Scientist: The target is a 3-oxoacyl-ACP synthase from the Bacillus cereus group, possibly just one domain of it. The site is awkward: strands and loops with exposed backbone, a tyrosine ring, a few small greasy patches, and scattered polar, acidic and histidine side chains. A binder has to satisfy the polar groups without giving up greasy contact. What are we starting from?

Colleague: An antibody Fv, a heavy chain (HC) paired with a light chain (LC). Every structure and every binding outcome here is a computer prediction; nothing was measured. Numbering simply runs along each chain as shown.

Target: MLEDQNKVNKPILTNASKERIQQSLQQSLQYNEEIFLSYYRNGYLHHLYITVTSIDPGNKSIHCLDAYGSHVQFKFEELIDIK

Starting binder: VH: QVQLPESGPRLVKPSETLSLTCSVSGESVRGSKVNWTWIRQHPGKGLEWIGNINRYDEAIYSPSLKTRLTISIDTSKNQFYLRLNSATAADTAVYYCARVKFVILKPPIKTVVMDVWGQGTTVTVSS VL: DIVMTQSPLSLPVTPGEPASISCRSSQSLVFSPGNNDLDWYLQKPGQSPQLLIYLASKRFSGVPDRFSGSGSGTYFTLKISRVEAEDVGVYYCMQNLQFPYTFGQGTKVEIK

Computed backbone of the complex, before any changes:
Amino acid sequence: MLEDQNKVNKPILTNASKERIQQSLQQSLQYNEEIFLSYYRNGYLHHLYITVTSIDPGNKSIHCLDAYGSHVQFKFEELIDIK
Amino acid sequence: QVQLPESGPRLVKPSETLSLTCSVSGESVRGSKVNWTWIRQHPGKGLEWIGNINRYDEAIYSPSLKTRLTISIDTSKNQFYLRLNSATAADTAVYYCARVKFVILKPPIKTVVMDVWGQGTTVTVSS
Amino acid sequence: DIVMTQSPLSLPVTPGEPASISCRSSQSLVFSPGNNDLDWYLQKPGQSPQLLIYLASKRFSGVPDRFSGSGSGTYFTLKISRVEAEDVGVYYCMQNLQFPYTFGQGTKVEIK
């Protein structure tokens, strides 16, 4: 079996970091700004350029377009950092 | 206005590389809210998507061509390119480049369209 | 891959009469409630394709209002309320919901 794919533990976020993420998502939604998202999924940290299209509090998720213009979706719990 | 003339050889020999250039005028090939695409049309047939490239040099290709296909951007010349290795007669087509424009109406309605197309260039693959 | 199927493939028309073209997708093209990633293109003789309709029903800039699109999910229709001579060419539906982008086979609209 191949060696572990260098899986990492999920980063733990401070309340301040969560607030900065929320503000960045709102700004991307309001101004159509592309942002650089870091998200945790399946044991790995991933990075993607996105533009937020909607924030769905009921499903605790966001809907985005990636840099190709394809629709992608993230759960709030997956969001780690935004630059 | 934005214009996308295609250029390249009209005749390519089998097994050689098909190479095409799309020259972008009227905006930056690295512009925000756009991608670039290649579409082809075989003689007497419909349109076939070939691949896209975004402003970050990330390309995605049609699965049927993926092993032979490269799309790239040259920022200094404001151009993007198509290279299709190991050409065969089945690659004979008119090749179009086009702009993939992000369309933003109101949240949550955002999508893309191919709103500007080149004039097309005919490539024949023959001995 | 999402297969796009158009009907009819050939559509002879008389100027001034309506025309209707259907497009079916092998999967739903809905990306959010009420929104479908389905576009229509026209390729006039000897020309490159031009965008007519996006999001199933939105007319692109400069497209005459005799063109209208409708439908949702897996079935879509392009209508021309009164065909003009300049409307001849091949009409393609296309989905851009997911890669690979795929086109219908085309519908050739011609006079008479």

Scientist: Trial 1 pairs two substitutions. HC A59S is in CDR-H2, where A59 only grazes the target's Y68. LC F31Y is in CDR-L1, where F31 lies against the target's H71. Is the pair predicted to hurt the binder's binding?

Colleague: No, it is predicted to help. S59 now makes a hydrogen bond to Y68 through its own backbone, and Y31 still lies against H71. Perhaps the added hydroxyls suit a polar surface, but the trial can't say which substitution matters. Both are carried into the running best.

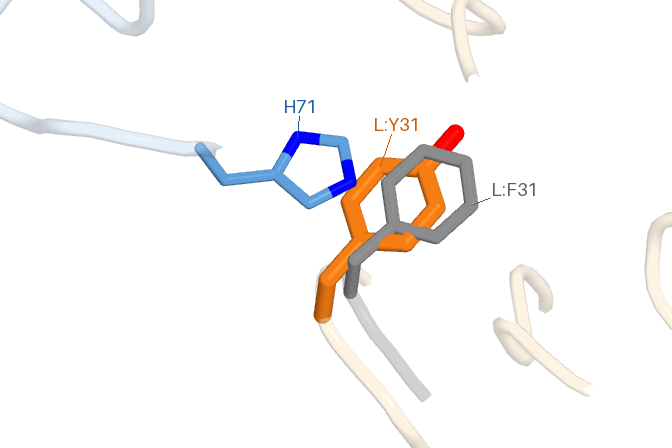
Close-up of LC F31Y, with the old side chain in gray, the new one in orange and the target's H71 in blue. Each close-up shows one of several predicted models, with close polar atoms joined by dashes; some don't hold up in repeat predictions, and the text doesn't count them.

Scientist: Trial 2 takes HC S59 back to alanine, S59A, which puts that backbone hydrogen bond to Y68 in question. It adds LC L97D in CDR-L3, where L97 has slight contact with the target's H71. Could I trouble you to assess whether this makes a better or a worse binder?

Colleague: A worse one, by prediction, so the running best keeps S59 and L97. A59 goes back to grazing Y68, and D97 finds no lasting contact. A likely reason is that both changes give up contact and gain none, though their shares can't be separated.

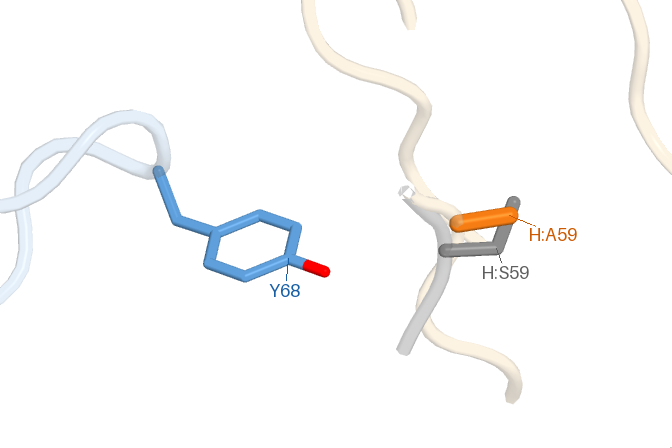
Close-up of HC S59A beside the target's Y68.

Scientist: Trial 3 combines HC Y56W in CDR-H2 with HC F102L in CDR-H3. Y56 hydrogen-bonds to the target's E34 and also touches Y49 and A67. F102 nestles among L65, A67, Y68 and G69. True or false: this variant is predicted to bind the target less tightly than the running best does.

Colleague: True, and by a large margin. The running best is unchanged. Neither new side chain is placed reliably, so the contacts can't explain the drop. Tryptophan is bulkier than tyrosine and leucine lacks phenylalanine's ring; either could be at fault.

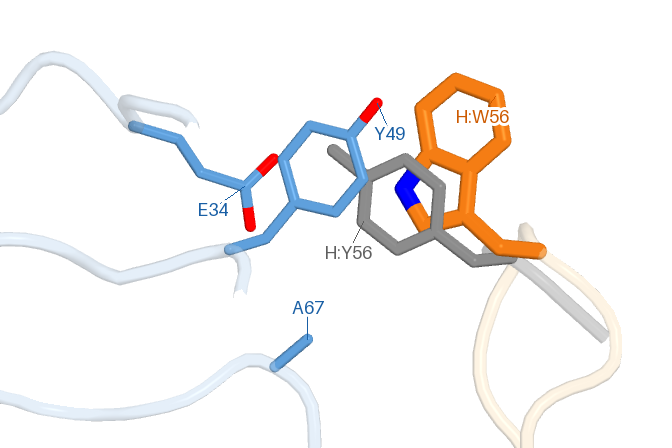
Close-up of HC Y56W, with the target's E34, Y49 and A67.

Scientist: Trial 4 is a single substitution, HC I60N in CDR-H2. I60 rests against the target's Y68. After it, how well is the binder predicted to bind?

Colleague: Probably less well than before, so I60 stays. N60 still meets Y68, but elsewhere HC F102 loses its contact with L65, and LC D37 in CDR-L1 loses its hydrogen bond to H71. The likely reason is that a polar amide is a poorer neighbor for a tyrosine ring than a greasy side chain.

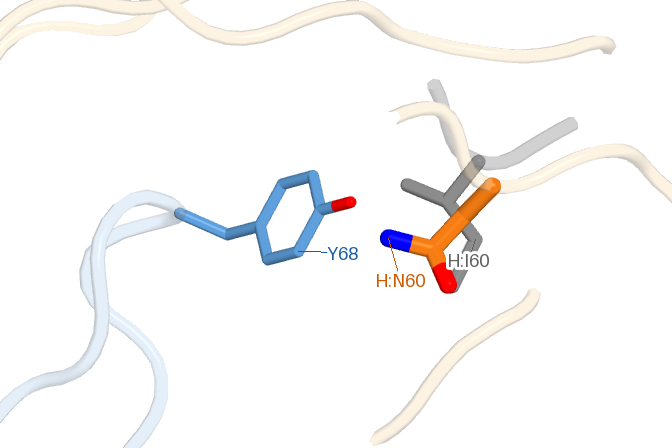
Close-up of HC I60N beside the target's Y68.

Scientist: Trial 5 returns to two of those CDR-H2 positions with HC Y56H and HC I60V. Y56 still has its hydrogen bond to E34 and its contacts with Y49 and A67, and I60 its contact with Y68. Classify the predicted effect on binding: increased, decreased or unchanged?

Colleague: Increased, by prediction, and both substitutions join the running best. H56 keeps the hydrogen bond to E34 and the contact with Y49 but lets go of A67. V60 still covers Y68. Away from these positions, HC P107 in CDR-H3 loses its contact with the target's L29. Histidine can carry positive charge, which may suit acidic E34, while valine stays greasy. The trial doesn't separate the two.

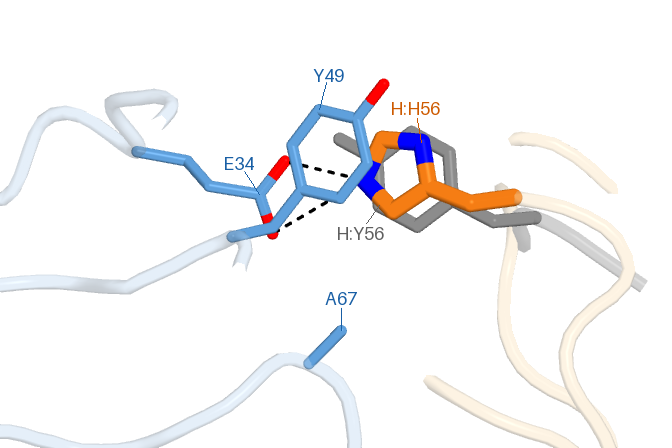
Close-up of HC Y56H, with the target's E34, Y49 and A67.

Scientist: Trial 6 moves to CDR-H3 with HC V100T and HC F102Y. V100 just reaches the target's Y68, while F102 fills its place among L65, A67, Y68 and G69. Could this pair be expected to boost the binder's affinity for the target?

Colleague: No, it likely reduces binding, so the running best stands. T100 has no lasting contact. Y102 gains hydrogen bonds to the backbone of D66 and G69 and keeps L65, Y68 and G69, but loses A67. Perhaps a polar hydroxyl fits poorly in a mostly greasy contact, even with those new bonds, though V100T may share the blame.

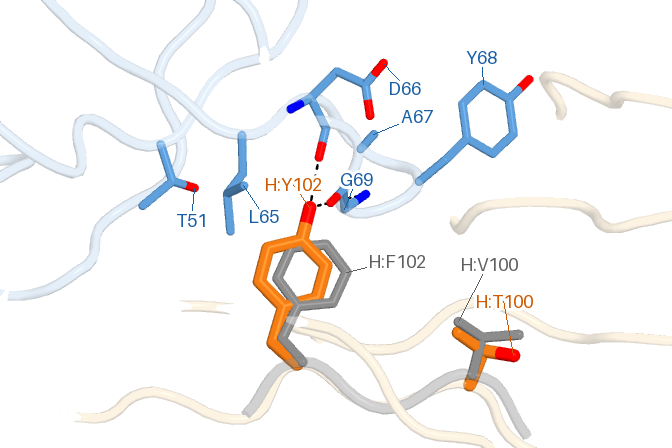
Close-up of HC F102Y and HC V100T, with the target's T51, L65, D66, A67, Y68 and G69.

Scientist: Trial 7 is HC K110H alone, in CDR-H3. K110 hydrogen-bonds to the target's N32 and lies along T53 and L65. Does it hurt the predicted binding?

Colleague: No, it is predicted to help, and since it was made alone, the gain belongs to it. H110 gives up N32 but hydrogen-bonds to T53 and H71, and touches both as well as L65. Around it, HC I104 gains contact with T53, and LC Y31 gains hydrogen bonds to H63 and Q73. Histidine probably suits this spot because its ring can make both flat contact and hydrogen bonds. H110 enters the running best.

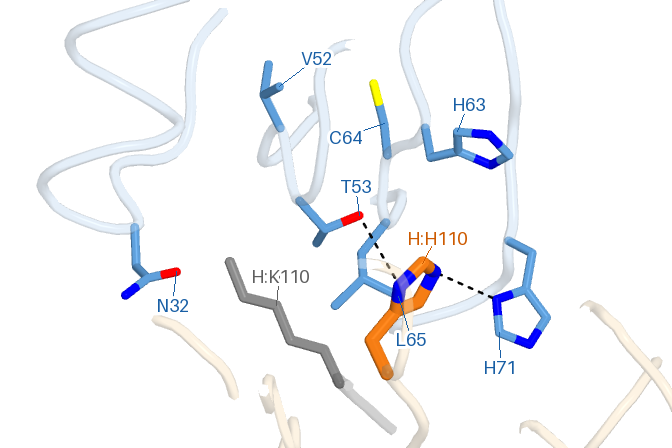
Close-up of HC K110H, with the target's N32, V52, T53, H63, C64, L65 and H71.

Scientist: Trial 8 is HC V112Y, also in CDR-H3. V112 sits against the target's G69. Could you assess whether this is predicted to give a better or a worse binder?

Colleague: A much worse one, by prediction; V112 stays. Y112 itself touches more of the target, reaching L65, Y68 and G69, and HC N35 in CDR-H1 gains a hydrogen bond to the backbone of A67. But HC F102 loses A67, Y68 and G69. The likely reason is size: the large tyrosine seems to take the space F102 was using.

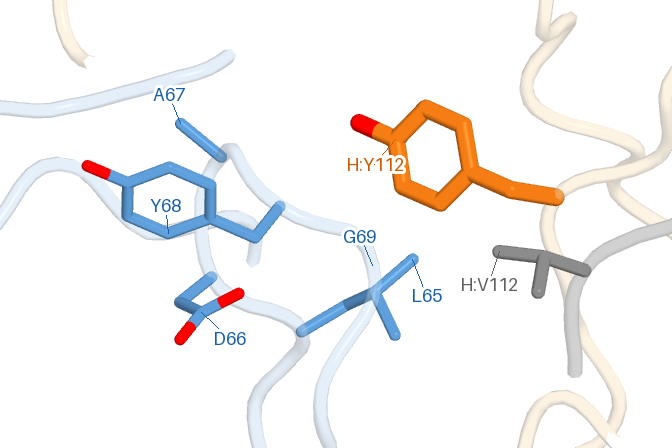
Close-up of HC V112Y, with the target's L65, D66, A67, Y68 and G69.

Scientist: Trial 9 joins HC N52F in CDR-H2 to HC F102I in CDR-H3. N52 lies against the target's Y68, and F102 again meets L65, A67, Y68 and G69. True or false: the variant is predicted to bind less tightly than the running best.

Colleague: True, and much less tightly, so neither is kept. F52 still meets Y68, and I102 loses only A67. Nearby contacts reshuffle: HC K33 trades its contact with N32 for a hydrogen bond to T51, HC N35 leaves Y68's side chain for A67's backbone, HC P108 reaches T53, and HC I104 leaves it. That mixed picture doesn't account for so large a drop. Losing the aromatic ring at 102 may contribute, but N52F is not cleared.

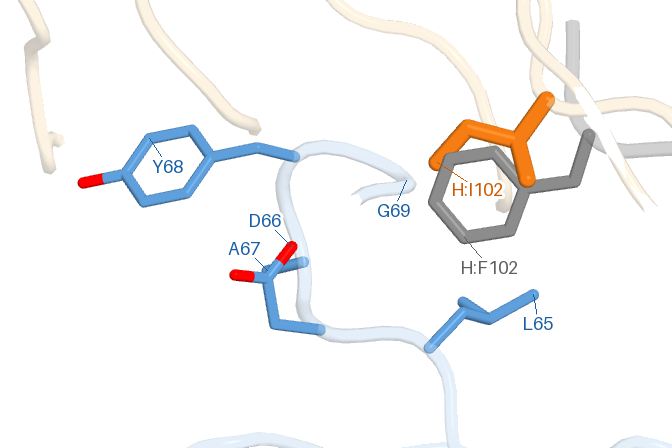
Close-up of HC F102I, with the target's L65, D66, A67, Y68 and G69.

Scientist: Trial 10 is HC K33Y in CDR-H1. K33 hydrogen-bonds to the backbone of the target's N32 and rests on that residue. How well is the binder predicted to bind afterwards?

Colleague: Probably less well than before, and K33 is retained. Y33 makes the same contacts with N32, so the direct view doesn't explain the loss. Farther off, HC I104 loses T53, and LC Y31 loses its hydrogen bonds to H63 and Q73. Tyrosine also lacks lysine's positive charge, which may matter.

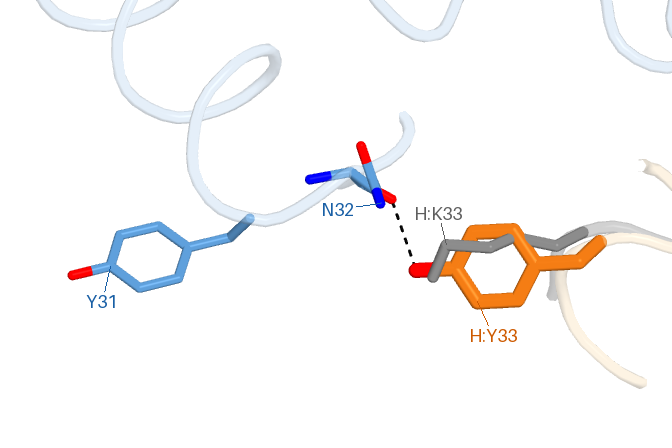
Close-up of HC K33Y, with the target's Y31 and N32.

Scientist: Trial 11 pairs HC E58Y in CDR-H2 with LC D37T in CDR-L1. E58 hydrogen-bonds to the target's Y68 through its backbone, and D37 hydrogen-bonds to H71. Is predicted binding increased, decreased or unchanged?

Colleague: Decreased, by a large predicted margin; the running best holds. Y58 moves to Y49 and gives up the bond to Y68, while T37 makes no lasting contact. HC I104 again loses T53, and LC Y31 loses H63 and Q73 as hydrogen-bond partners. Swapping an acid for a neutral residue beside a histidine may be part of it, but the two substitutions aren't separated.

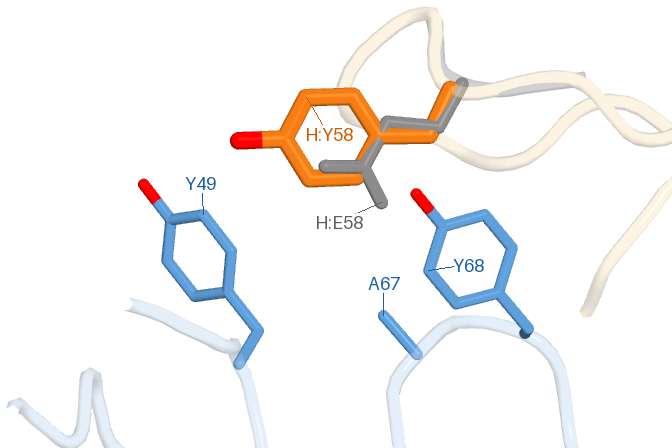
Close-up of HC E58Y, with the target's Y49, A67 and Y68.

Scientist: Trial 12 makes two CDR-H3 substitutions, HC V100E and HC I104S. V100 brushes the target's Y68, and I104 covers N32, T53 and L65. Could the pair be expected to boost binding?

Colleague: No, it likely reduces binding, and by a lot. Nothing is carried forward. Neither E100 nor S104 holds a lasting contact, and HC K33 loses its contact with N32, HC N52 with Y68, and HC F102 with L65. One plausible reason is that a charge replaces a greasy residue without finding a partner, but this trial can't assign the blame.

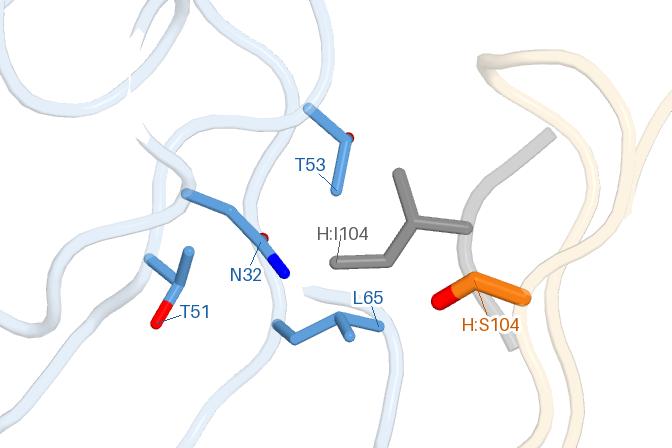
Close-up of HC I104S, with the target's N32, T51, T53 and L65.

Scientist: Trial 13 tries HC I104S again, now with LC Y31P in CDR-L1. I104 still covers N32, T53 and L65. Y31 hydrogen-bonds to the target's H63 and Q73 and lies against H71 and Q73. Does this hurt the predicted binding?

Colleague: No, binding is predicted to be essentially unchanged, and the running best stays as it was. S104 loses its contacts, and P31 keeps only H71. HC K33 leaves N32's side, HC F102 leaves L65, and HC H110 drops its hydrogen bond to T53. In return, K33 hydrogen-bonds to T51, while H110, through its backbone, and LC N35 both hydrogen-bond to H71. These gains may offset the losses. The result also shifts some suspicion in trial 12 towards V100E, without proving it.

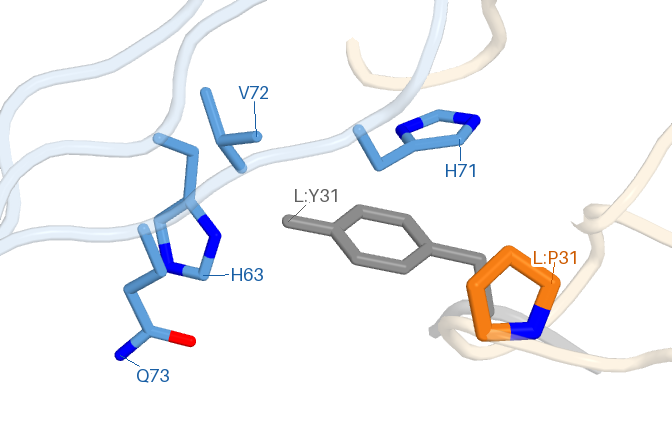
Close-up of LC Y31P, with the target's H63, H71, V72 and Q73.

Scientist: Trial 14 combines HC F102P in CDR-H3 with LC D37E in CDR-L1. F102 meets L65, A67, Y68 and G69, and D37 hydrogen-bonds to H71. Is that predicted to make a better or a worse binder?

Colleague: A far worse one, by prediction, so F102 and D37 remain. Neither new residue is placed with any confidence, so the contacts offer no explanation. Proline lacks the aromatic ring, which is a reasonable suspect; glutamate keeps the charge but is longer, and may also contribute.

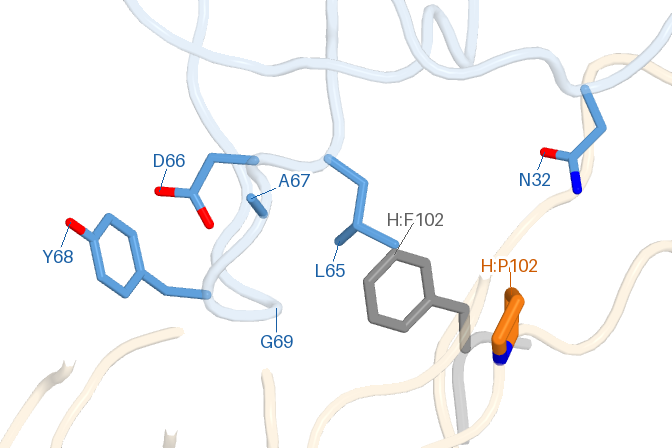
Close-up of HC F102P, with the target's N32, L65, D66, A67, Y68 and G69.

Scientist: Trial 15 pairs HC P107S in CDR-H3 with LC Y101S in CDR-L3. P107 sits against the target's S54, and Y101 has only passing contact with Y68. True or false: the variant is predicted to bind less tightly than the running best.

Colleague: True, it is predicted to bind less tightly, and neither substitution is kept. S107 hydrogen-bonds to the backbone of T53, and HC P108 takes up contact with S54, but S101 touches nothing lasting. HC I104 loses T53, and LC Y31 loses its bonds to H63 and Q73. The new hydrogen bond may not repay those losses.

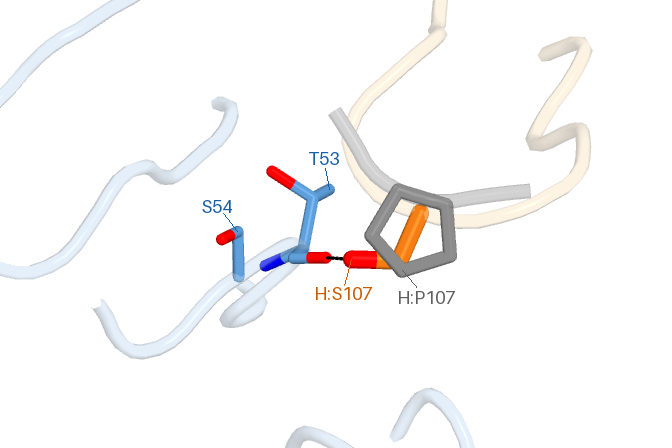
Close-up of HC P107S, with the target's T53 and S54.

Scientist: Which design finishes on top?

Colleague: The one from trial 7, predicted to bind far better than the start. It carries HC Y56H, A59S, I60V and K110H, plus LC F31Y.

Final binder: VH: QVQLPESGPRLVKPSETLSLTCSVSGESVRGSKVNWTWIRQHPGKGLEWIGNINRHDESVYSPSLKTRLTISIDTSKNQFYLRLNSATAADTAVYYCARVKFVILKPPIHTVVMDVWGQGTTVTVSS VL: DIVMTQSPLSLPVTPGEPASISCRSSQSLVYSPGNNDLDWYLQKPGQSPQLLIYLASKRFSGVPDRFSGSGSGTYFTLKISRVEAEDVGVYYCMQNLQFPYTFGQGTKVEIK

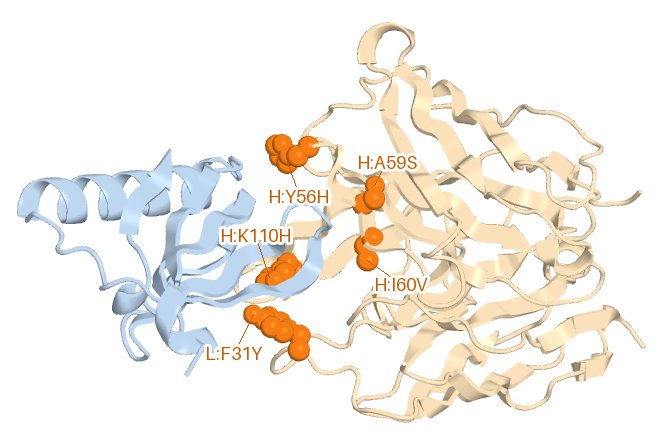
The whole final complex, with the target in pale blue, the binder in pale orange, and the side chains that differ from the start as orange spheres.

Scientist: So what does this target want from a binder?

Colleague: The predictions favor phenylalanine at HC 102, against L65, A67, Y68 and G69. Leucine, tyrosine, isoleucine and proline all came out worse there, though always alongside another substitution. Next to it, HC 112 favors small, greasy valine over tyrosine.

At HC 110, histidine is the best-supported choice, since it was tested alone. HC 33 favors lysine over tyrosine, also tested alone. HC 60 favors a greasy residue against Y68: asparagine alone was worse, while valine came in with a winning pair. At HC 56, histidine facing E34 did well in that same pair, and tryptophan did badly in another.

Serine at HC 59 and aspartate at LC 37, beside H71, are both favored, with the doubt that paired substitutions bring. LC 31 and HC 104 look more forgiving, since changing both together left predicted binding level.

What to avoid is bulk beside F102, polar groups against Y68 at HC 60, and probably charges without a partner. Counting contacts is not enough either: several variants gained some and were still predicted to bind less well.